Engineering a nanobody against a DUF3168 domain-containing protein

The target was a DUF3168 domain-containing protein from Nitratidesulfovibrio, possibly represented here by a single domain. Its binding site comprised one face of a helix near the N-terminus, neighbouring loops and the C-terminal strand.

Target sequence: MSGVDFEQVMQAALAADAGVAGIVSRRIFPLSAPKGAPLPFITYQRVSGAPEAVLDGDAPCERISIQIDAWAKTYAEAKRLAKAVRGVMTGAEFAAELDEDRDLSDEEARVCRVSMDFIVWA

Starting nanobody: QVQLVETGGGLVQAGGSLRLSCAASGSTSSLRTMGWFRQAPGKEREFVATILWKAGYTYYADSVKGRFTISRDNGKNMVYLQMHSLKPEDTAIYYCAAGERIISLFRRSELYWGQGTQVTVSS

A model of the two together, with the target as the first chain:
């Protein structure tokens, strides 16, 4: 029996955002994109999750570390997609903290990636 | 403040169906999600299903996927849980919950809660 899966709810929220969906449609994948998936797309993965003590004795909050990558053919497209993702994650819905980001490219594959590490307290 | 009132609980035989309803009132324009949790005797309250206001996306616990359907009316004030193929393991008090942020689903003290409605599935 599982509780609420943060990654699945996050994926649904990203897919529901007009800014994100306008760029990637439904191409938001766990871990890696399926073979042949067209750019641009988003991948995500949980990096860690640990309980944290709460001040007033409620259920422990969890520190969730999520990596979200924005993949595109060009740097400008990847940055635009990353900005849309960051808007959803750091906005009111999740109030995530952007821990760091990295601009990456693979010249052989002709792909640009902006990798973002978010911290969510849940 | 938001008030939630559940209806539709009851006693049903295994394999049967029930439809739960939740009416939201008060400051409902700020709501971003509504959903259902349940608590069986001696167990912790567990997630069942939620619907997100934006685009109407739905999400289900694995144990109910394919058997339960969450929906809302267009006015955003009513949420329903249609339950089919009920099992004795579904016996619980079912609570409607509402959140002003999606992250509230993971911070249960931030959720508004109804009083609960009993669902009992006999074998």
């Amino acid at each position: 029996m599982s509780g609420v899966d943060f990654e699945q709810v996050m994926q649904a929220a990203l897919a529901a955002d007009a800014g994100v969906a306008g760029i990637v449609s439904r191409r938001i994948f766990p871990l890696s994109a399926p073979k042949g998936a067209p750019l641009p797309f988003i991948t995500y993965q949980r990096v860690s999750g640990a309980p944290e003590a709460v001040l007033d004795g409620d259920a422990p909050c969890e520190r969730i570390s999520i990596q979200i990558d924005a993949w595109a053919k060009t740097y400008a497209e990847a940055k635009r997609l990353a900005k849309a993702v960051r808007g959803v994650m750091t906005g009111a819905e999740f109030a995530a903290e952007l821990d760091e980001d990295r601009d990456l490219s693979d010249e052989e594959a002709r792909v640009c990636r902006v990798s973002m590490d978010f911290i969510v307290w849940a | 403040q938001v008030q939630l009132v559940e209806t539709g609980g009851g006693l049903v035989q295994a394999g049967g169906s029930l439809r739960l309803s939740c009416a939201a009132s008060g400051s409902t324009s700020s709501l971003r999600t509504m959903g259902w949790f349940r608590q069986a005797p001696g167990k912790e309250r567990e997630f069942v299903a939620t619907i997100l206001w934006k685009a109407g996306y739905t999400y289900y616990a694995d144990s109910v996927k394919g058997r339960f359907t969450i929906s809302r009316d267009n006015g955003k004030n009513m949420v329903y849980l249609q339950m089919h193929s009920l099992k004795p393991e579904d016996t619980a008090i079912y609570y409607c919950a509402a959140g002003e942020r999606i992250i509230s689903l993971f911070r249960r003290s931030e959720l508004y809660w109804g009083q609960g409605t009993q669902v009992t599935v006999s074998s």

Residues are numbered sequentially along each chain, without an antibody numbering scheme. At the start, the nanobody's CDR2 loop lay along the target helix around Q8 to A16, CDR1 reached target E93, and CDR3 spanned E93 and a nonpolar target patch including F6, V9, F94, V120 and A122.

All structures and effects on binding were computed rather than measured, with each outcome reflecting how a structure prediction model judged the interface. Each candidate was made from, and compared with, the working design, meaning the best nanobody so far.

Candidate 1. With A55S and Y57F in CDR2, the nanobody was predicted to bind more tightly. Y57 had rested against target A12, A15 and A16, whereas F57 lay further along the helix, against Q8, V9 and A12. A55 had packed against target A16, but S55 only grazed A12 and A16, and nanobody Y59 lost contact with target V9. A ring without a hydroxyl may have suited this largely nonpolar surface, although neither mutation was tested alone. Both entered the working design.

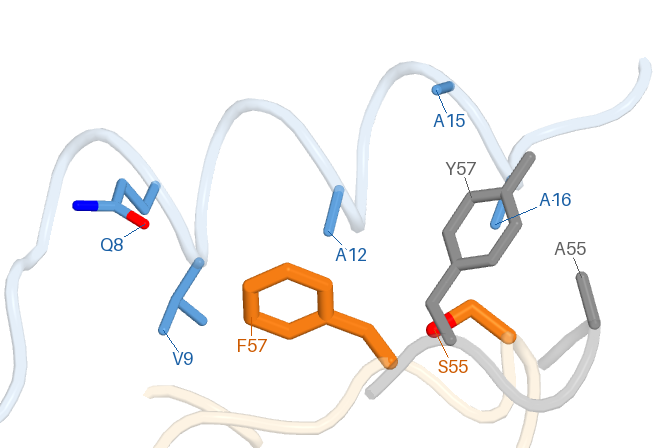
Y57F and A55S beside target Q8, V9, A12, A15 and A16, with old side chains gray, new ones orange and target residues blue. Only one of the repeated predictions is pictured each time, with dashes for its possible hydrogen bonds; some don't hold up in repeat predictions, and the text doesn't count them.

Candidate 2. The pairing of R32N in CDR1 with K54R in CDR2 ranked lower and was dropped. R32 had packed against target E93 and formed a salt bridge with it, while the shorter, neutral N32 found no lasting contact. Position 54 stayed peripheral, brushing target E93 instead of A16 and D17, and nanobody F57 left target V9. Losing the arginine's reach to E93 was a plausible cost.

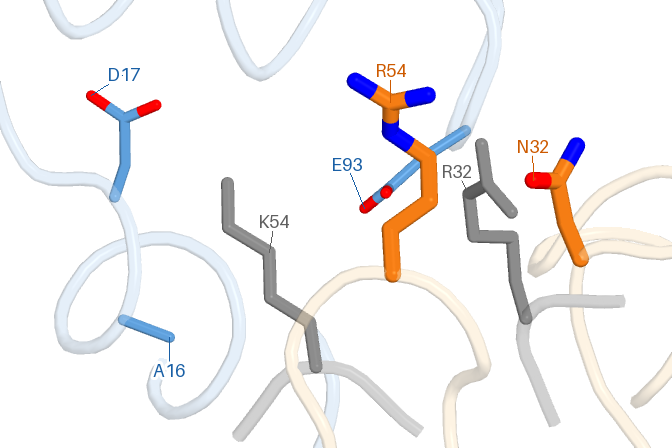
R32N and K54R with target A16, D17 and E93.

Candidate 3. The CDR3 mutations I103V and L105N gave a far poorer predicted binder and were not kept. I103 had nestled among target F6, E93, F94 and V120, sharing a main-chain hydrogen bond with E93, while L105 had only skimmed target S2. The candidate could not be placed reliably, so its contacts were unknown. Valine, one carbon smaller, may have underfilled the nonpolar patch, though the polar asparagine could also have mattered.

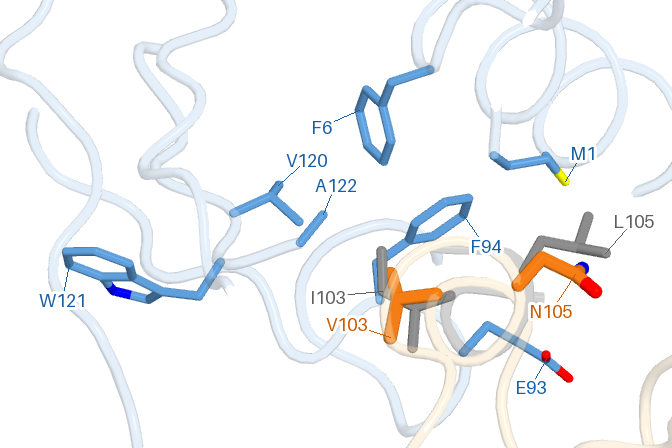
I103V and L105N with target residues including F6, E93, F94 and V120.

Candidate 4. Together, F57Y in CDR2 and F106Y in CDR3 were predicted to be harmful, so both phenylalanines stayed. Each mutation added a hydroxyl to an interface ring. Y57 kept target V9 and A12 but lost Q8, and Y106 kept target V4, F6 and A122 but lost D5 and V9. Burying a hydroxyl without a hydrogen-bond partner is costly, which might explain the reduced packing at either position.

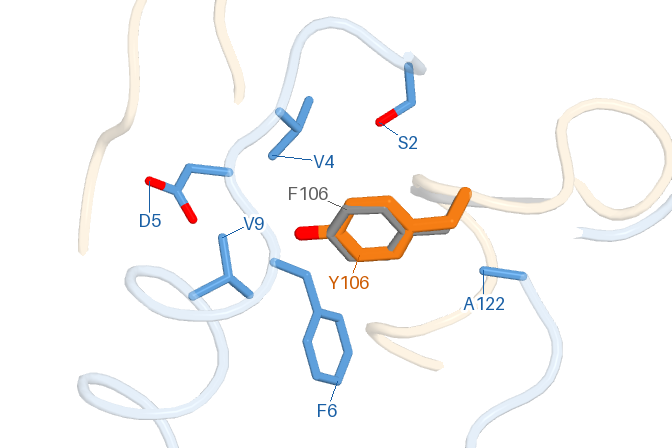
F106Y beside target S2, V4, D5, F6, V9 and A122.

Candidate 5. Combining L52N in CDR2 with F106Y ranked far worse, leaving the working design unchanged. L52 and F106 had both leaned on target V9, and no dependable arrangement emerged for the new complex. Because F106Y had accompanied a smaller setback in candidate 4, a polar amide beside the nonpolar V9 may have added to the penalty.

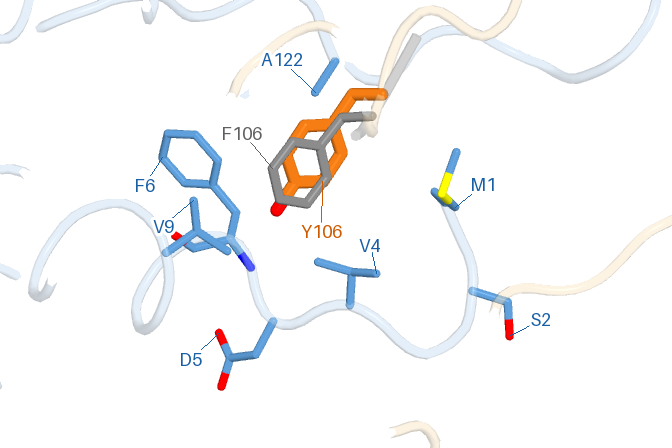
F106Y with target residues including V4, F6, V9 and A122.

Candidate 6. A nanobody carrying I102Y and R108G in CDR3 was predicted to bind more weakly and was set aside. I102 had packed against target E93 and F94, with its backbone hydrogen-bonded to E93, and R108 had bonded to the backbone of target M1. The new binding geometry was uncertain. Tyrosine may have been too bulky, or glycine may have loosened the loop while removing a hydrogen bond.

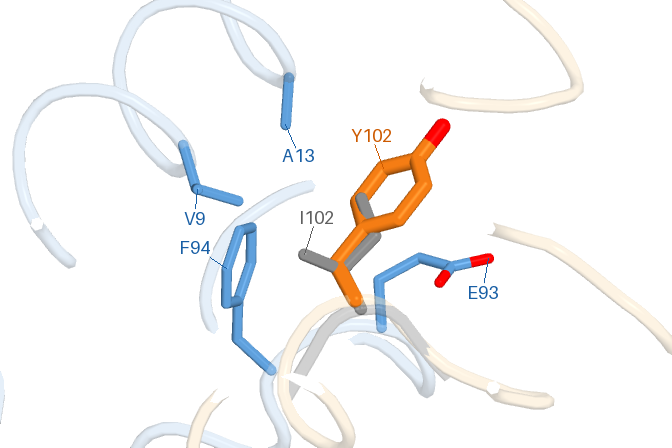
I102Y beside target V9, A13, E93 and F94.

Candidate 7. L52M in CDR2 and R101N in CDR3 produced a better predicted binder, and both were carried forward. The nanobody shifted on the target: position 52 moved from target V9 to E93, and position 101 exchanged target A92 for A95 while retaining E93. The backbones of nanobody K54 and S55 gained hydrogen bonds to E93. Nanobody R32 gained target A92 but lost its salt bridge, framework F47 left target G3, and F57 left target Q8. The new backbone bonds may have outweighed these losses, and the salt bridge appeared dispensable in this orientation.

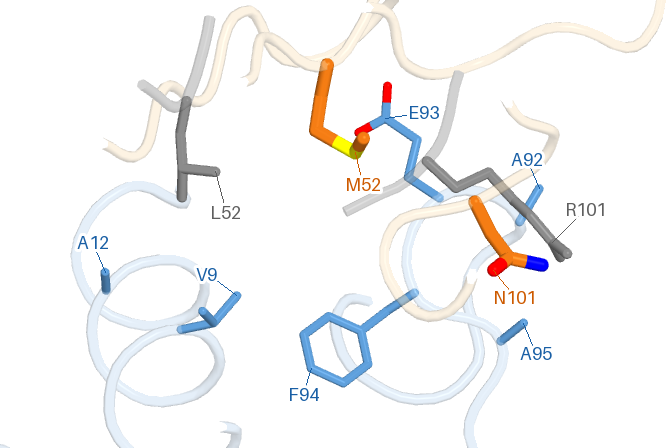
R101N and L52M with target V9, A12, A92, E93, F94 and A95.

Candidate 8. With I102T and F106W in CDR3, predicted binding was much weaker, and neither was retained. I102 now lay against target V9 and F94, and F106 against target D5, F6, V9 and A122. The candidate had no trustworthy placement. Threonine's polarity or tryptophan's bulk could each have disturbed this mostly hydrophobic cluster.

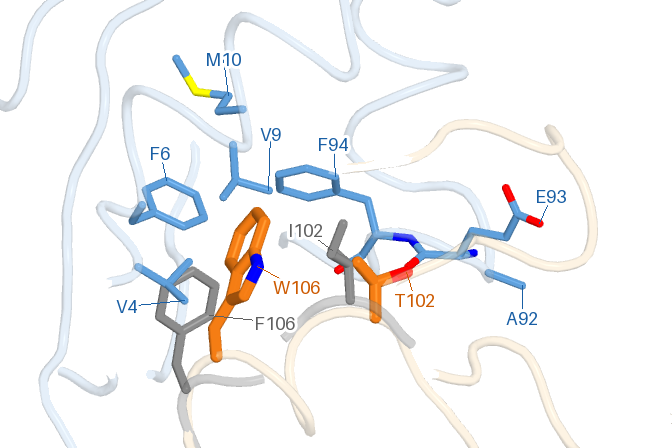
F106W and I102T laid onto the earlier design's pose, near target V4, F6, V9, E93 and F94.

Candidate 9. The adjacent CDR2 mutations W53R and K54M ranked higher and joined the working design. Position 53 only brushed target E93, whether as tryptophan or arginine. M54 preserved the backbone hydrogen bond to E93 and added packing against that residue. Methionine's flexible, nonpolar chain may have fitted against the glutamate's methylene groups, but the contacts did not reveal what R53 contributed.

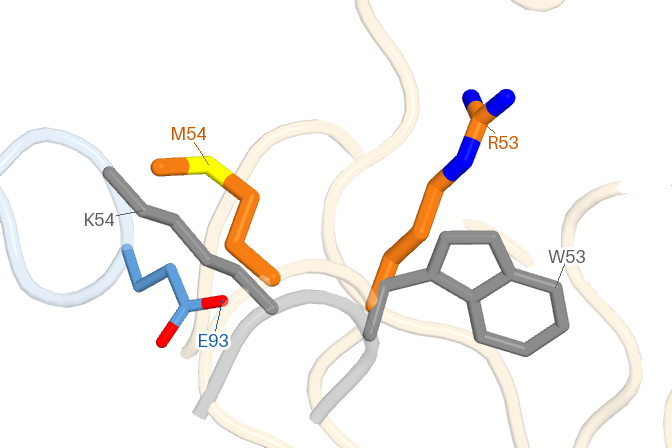
K54M and W53R beside target E93.

Candidate 10. I102A and S109A, both in CDR3, ranked far lower and were discarded. S109 had made no persistent target contact, whereas I102 had bridged target V9 and F94. Shortening the isoleucine was the more obvious suspect, but the modelled complex was too uncertain to confirm this, and the serine might have supported the loop's shape.

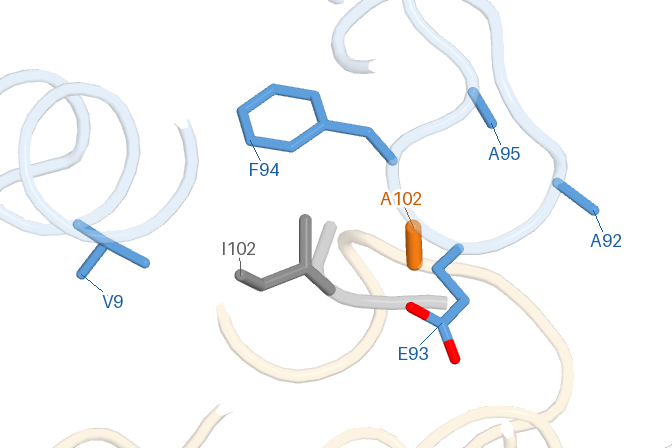
I102A superimposed on the earlier design's pose, with target V9, A92, E93, F94 and A95.

Candidate 11. Pairing I102A with another CDR3 mutation, R108L, gave a poorer predicted binder, which was not adopted. A102 retained the main-chain hydrogen bond with target E93 and contact with F94, but no longer reached V9. L108 met target M1, where R108 had lacked a steady partner. Nanobody F47 and F106 gained target V4, while Y59 traded its V4 contact for a hydrogen bond to target Q8. These gains apparently failed to offset the lost packing.

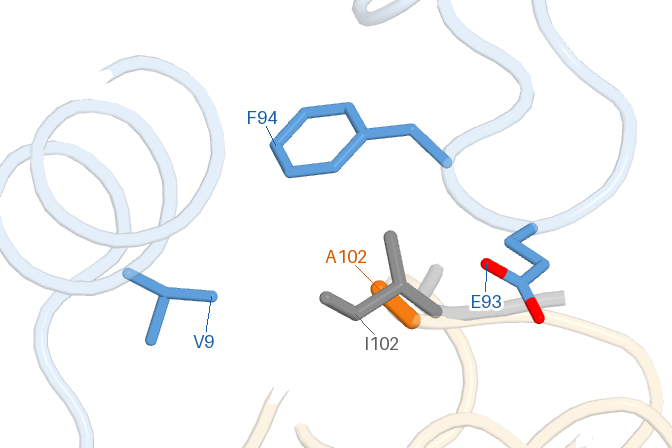
I102A beside target V9, E93 and F94.

Candidate 12. Y59R in CDR2 and I102Y in CDR3 were jointly predicted to be very harmful, and the working design stood. The Y59 ring had covered target V4, Q8, V9 and A12. No reliable complex was obtained, but a charged, flexible arginine was probably a poor substitute on that surface, and tyrosine at 102 may have crowded target V9 and F94.

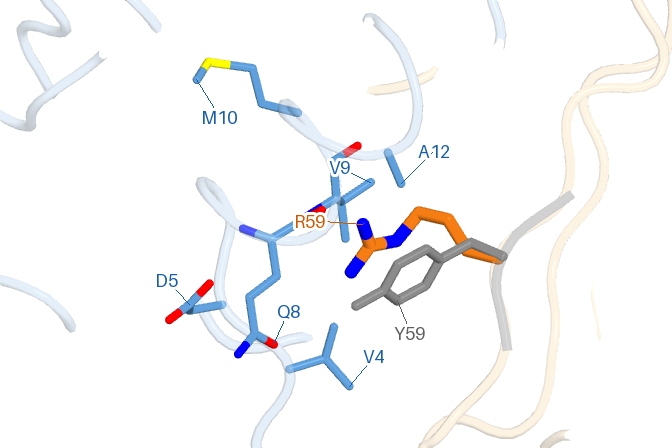
Y59R laid onto the earlier design's pose, with target V4, D5, Q8, V9, M10 and A12.

Candidate 13. T33A in CDR1, combined with I102A, ranked worse and was not kept. Neither residue at 33 touched the target consistently. A102 again held target E93 and F94 but lost V9, while nanobody F47 and F106 gained target V4 and Y59 bonded to target Q8. The repeated pattern suggested that alanine was too short, although the contacts did not explain why candidate 10 had fallen further.

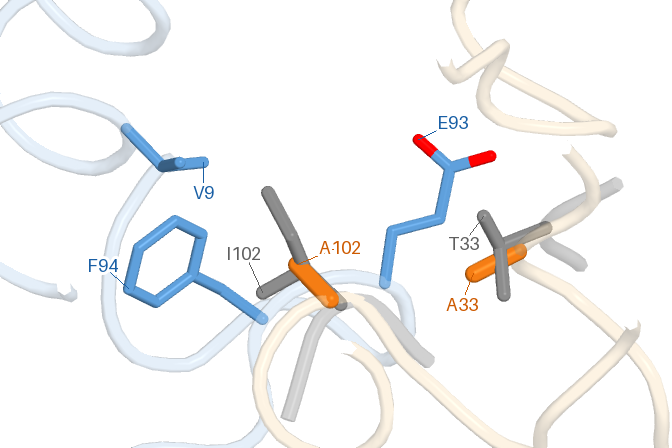
I102A and T33A with target V9, E93 and F94.

Candidate 14. With Y59V in CDR2 and F106L in CDR3, the nanobody was predicted to bind far more weakly and was rejected. Both new side chains touched only target V9. Position 59 gave up target V4, Q8 and A12, and position 106 gave up target D5, F6 and A122. Hydrophobicity alone seemed insufficient, since the smaller aliphatic groups did not span the surface that the rings had covered.

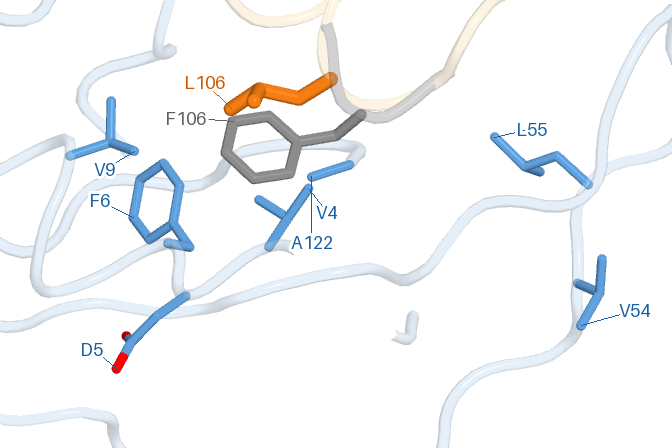
F106L with target residues including V4, D5, F6, V9 and A122.

Candidate 15. Y59S in CDR2 and L105V in CDR3 ranked much lower, so neither was carried forward. L105 had no stable target contact, and the candidate's position could not be established. Removing the Y59 ring from the target helix was the likelier cause, consistent with the candidates carrying arginine or valine there.

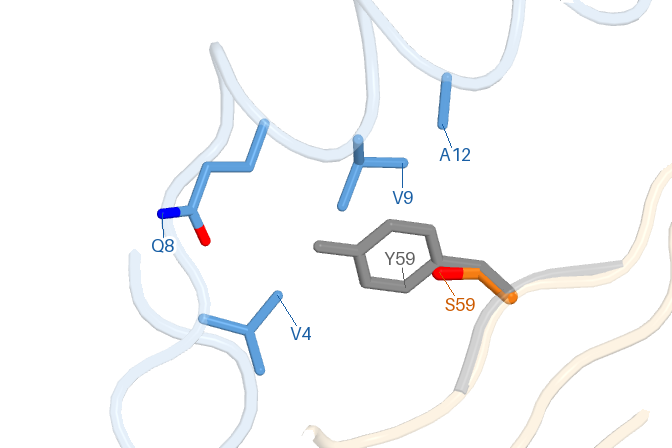
Y59S superimposed on the earlier design's pose, with target V4, Q8, V9 and A12.

Candidate 16. S55Q in CDR2 and I102V in CDR3 made a much poorer predicted binder and were dropped. S55 had hydrogen-bonded to target E93 through both backbone and side chain, whereas Q55 merely grazed target A13, A16 and D17. V102 kept target F94 and engaged E93 further, but lost V9. Nanobody M54 lost its bond to E93, Y59 left target A12, and N101 left target A95. New contacts from nanobody F47 and F106 to target V4, and from Y59 to target Q8, apparently could not offset the disruption around E93 and V9.

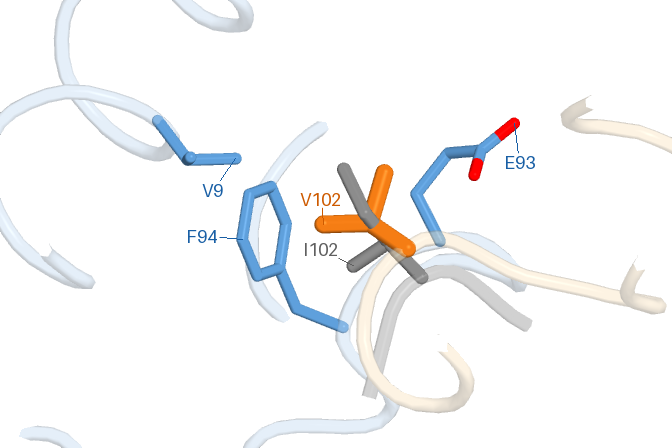
I102V beside target V9, E93 and F94.

The best design overall was candidate 9, which carried L52M, W53R, K54M, A55S, Y57F and R101N. It ranked far higher than the starting nanobody, and its interface was predicted with moderate confidence.

Final nanobody: QVQLVETGGGLVQAGGSLRLSCAASGSTSSLRTMGWFRQAPGKEREFVATIMRMSGFTYYADSVKGRFTISRDNGKNMVYLQMHSLKPEDTAIYYCAAGENIISLFRRSELYWGQGTQVTVSS

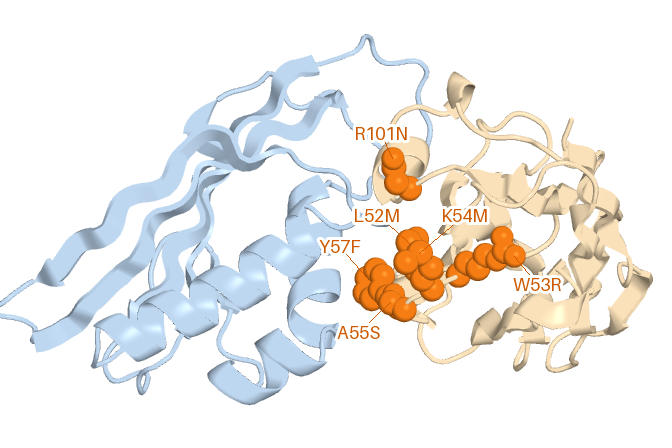
The whole final complex, with the target pale blue, the nanobody pale orange and side chains that differ from the start as orange spheres.

The predictions favored a hydrophobic CDR3 core, with I102 against target V9 and F94, I103 against target F6, V120 and A122, and F106 across target D5, F6, V9 and A122. Beside them, nanobody R107 met target C61 and A122 and bonded to the backbone of W121. Along the helix they favored aromatic rings, with Y59 covering target V4, Q8, V9 and A12, and F57 finishing against target A12, A13 and A16.

Around target E93, the favored arrangement combined packing from nanobody R32, M52, M54 and N101 with hydrogen bonds from the small S55 side chain and the backbones at 54, 55 and 102. Because mutations came in pairs, individual preferences remain inferences. With that caution, the predictions favored keeping a long side chain at 32 and avoiding asparagine at 52, glutamine at 55, loss of the ring at 59, smaller, polar or bulkier residues at 102, shortening at 103, and replacement of the phenylalanine at 106.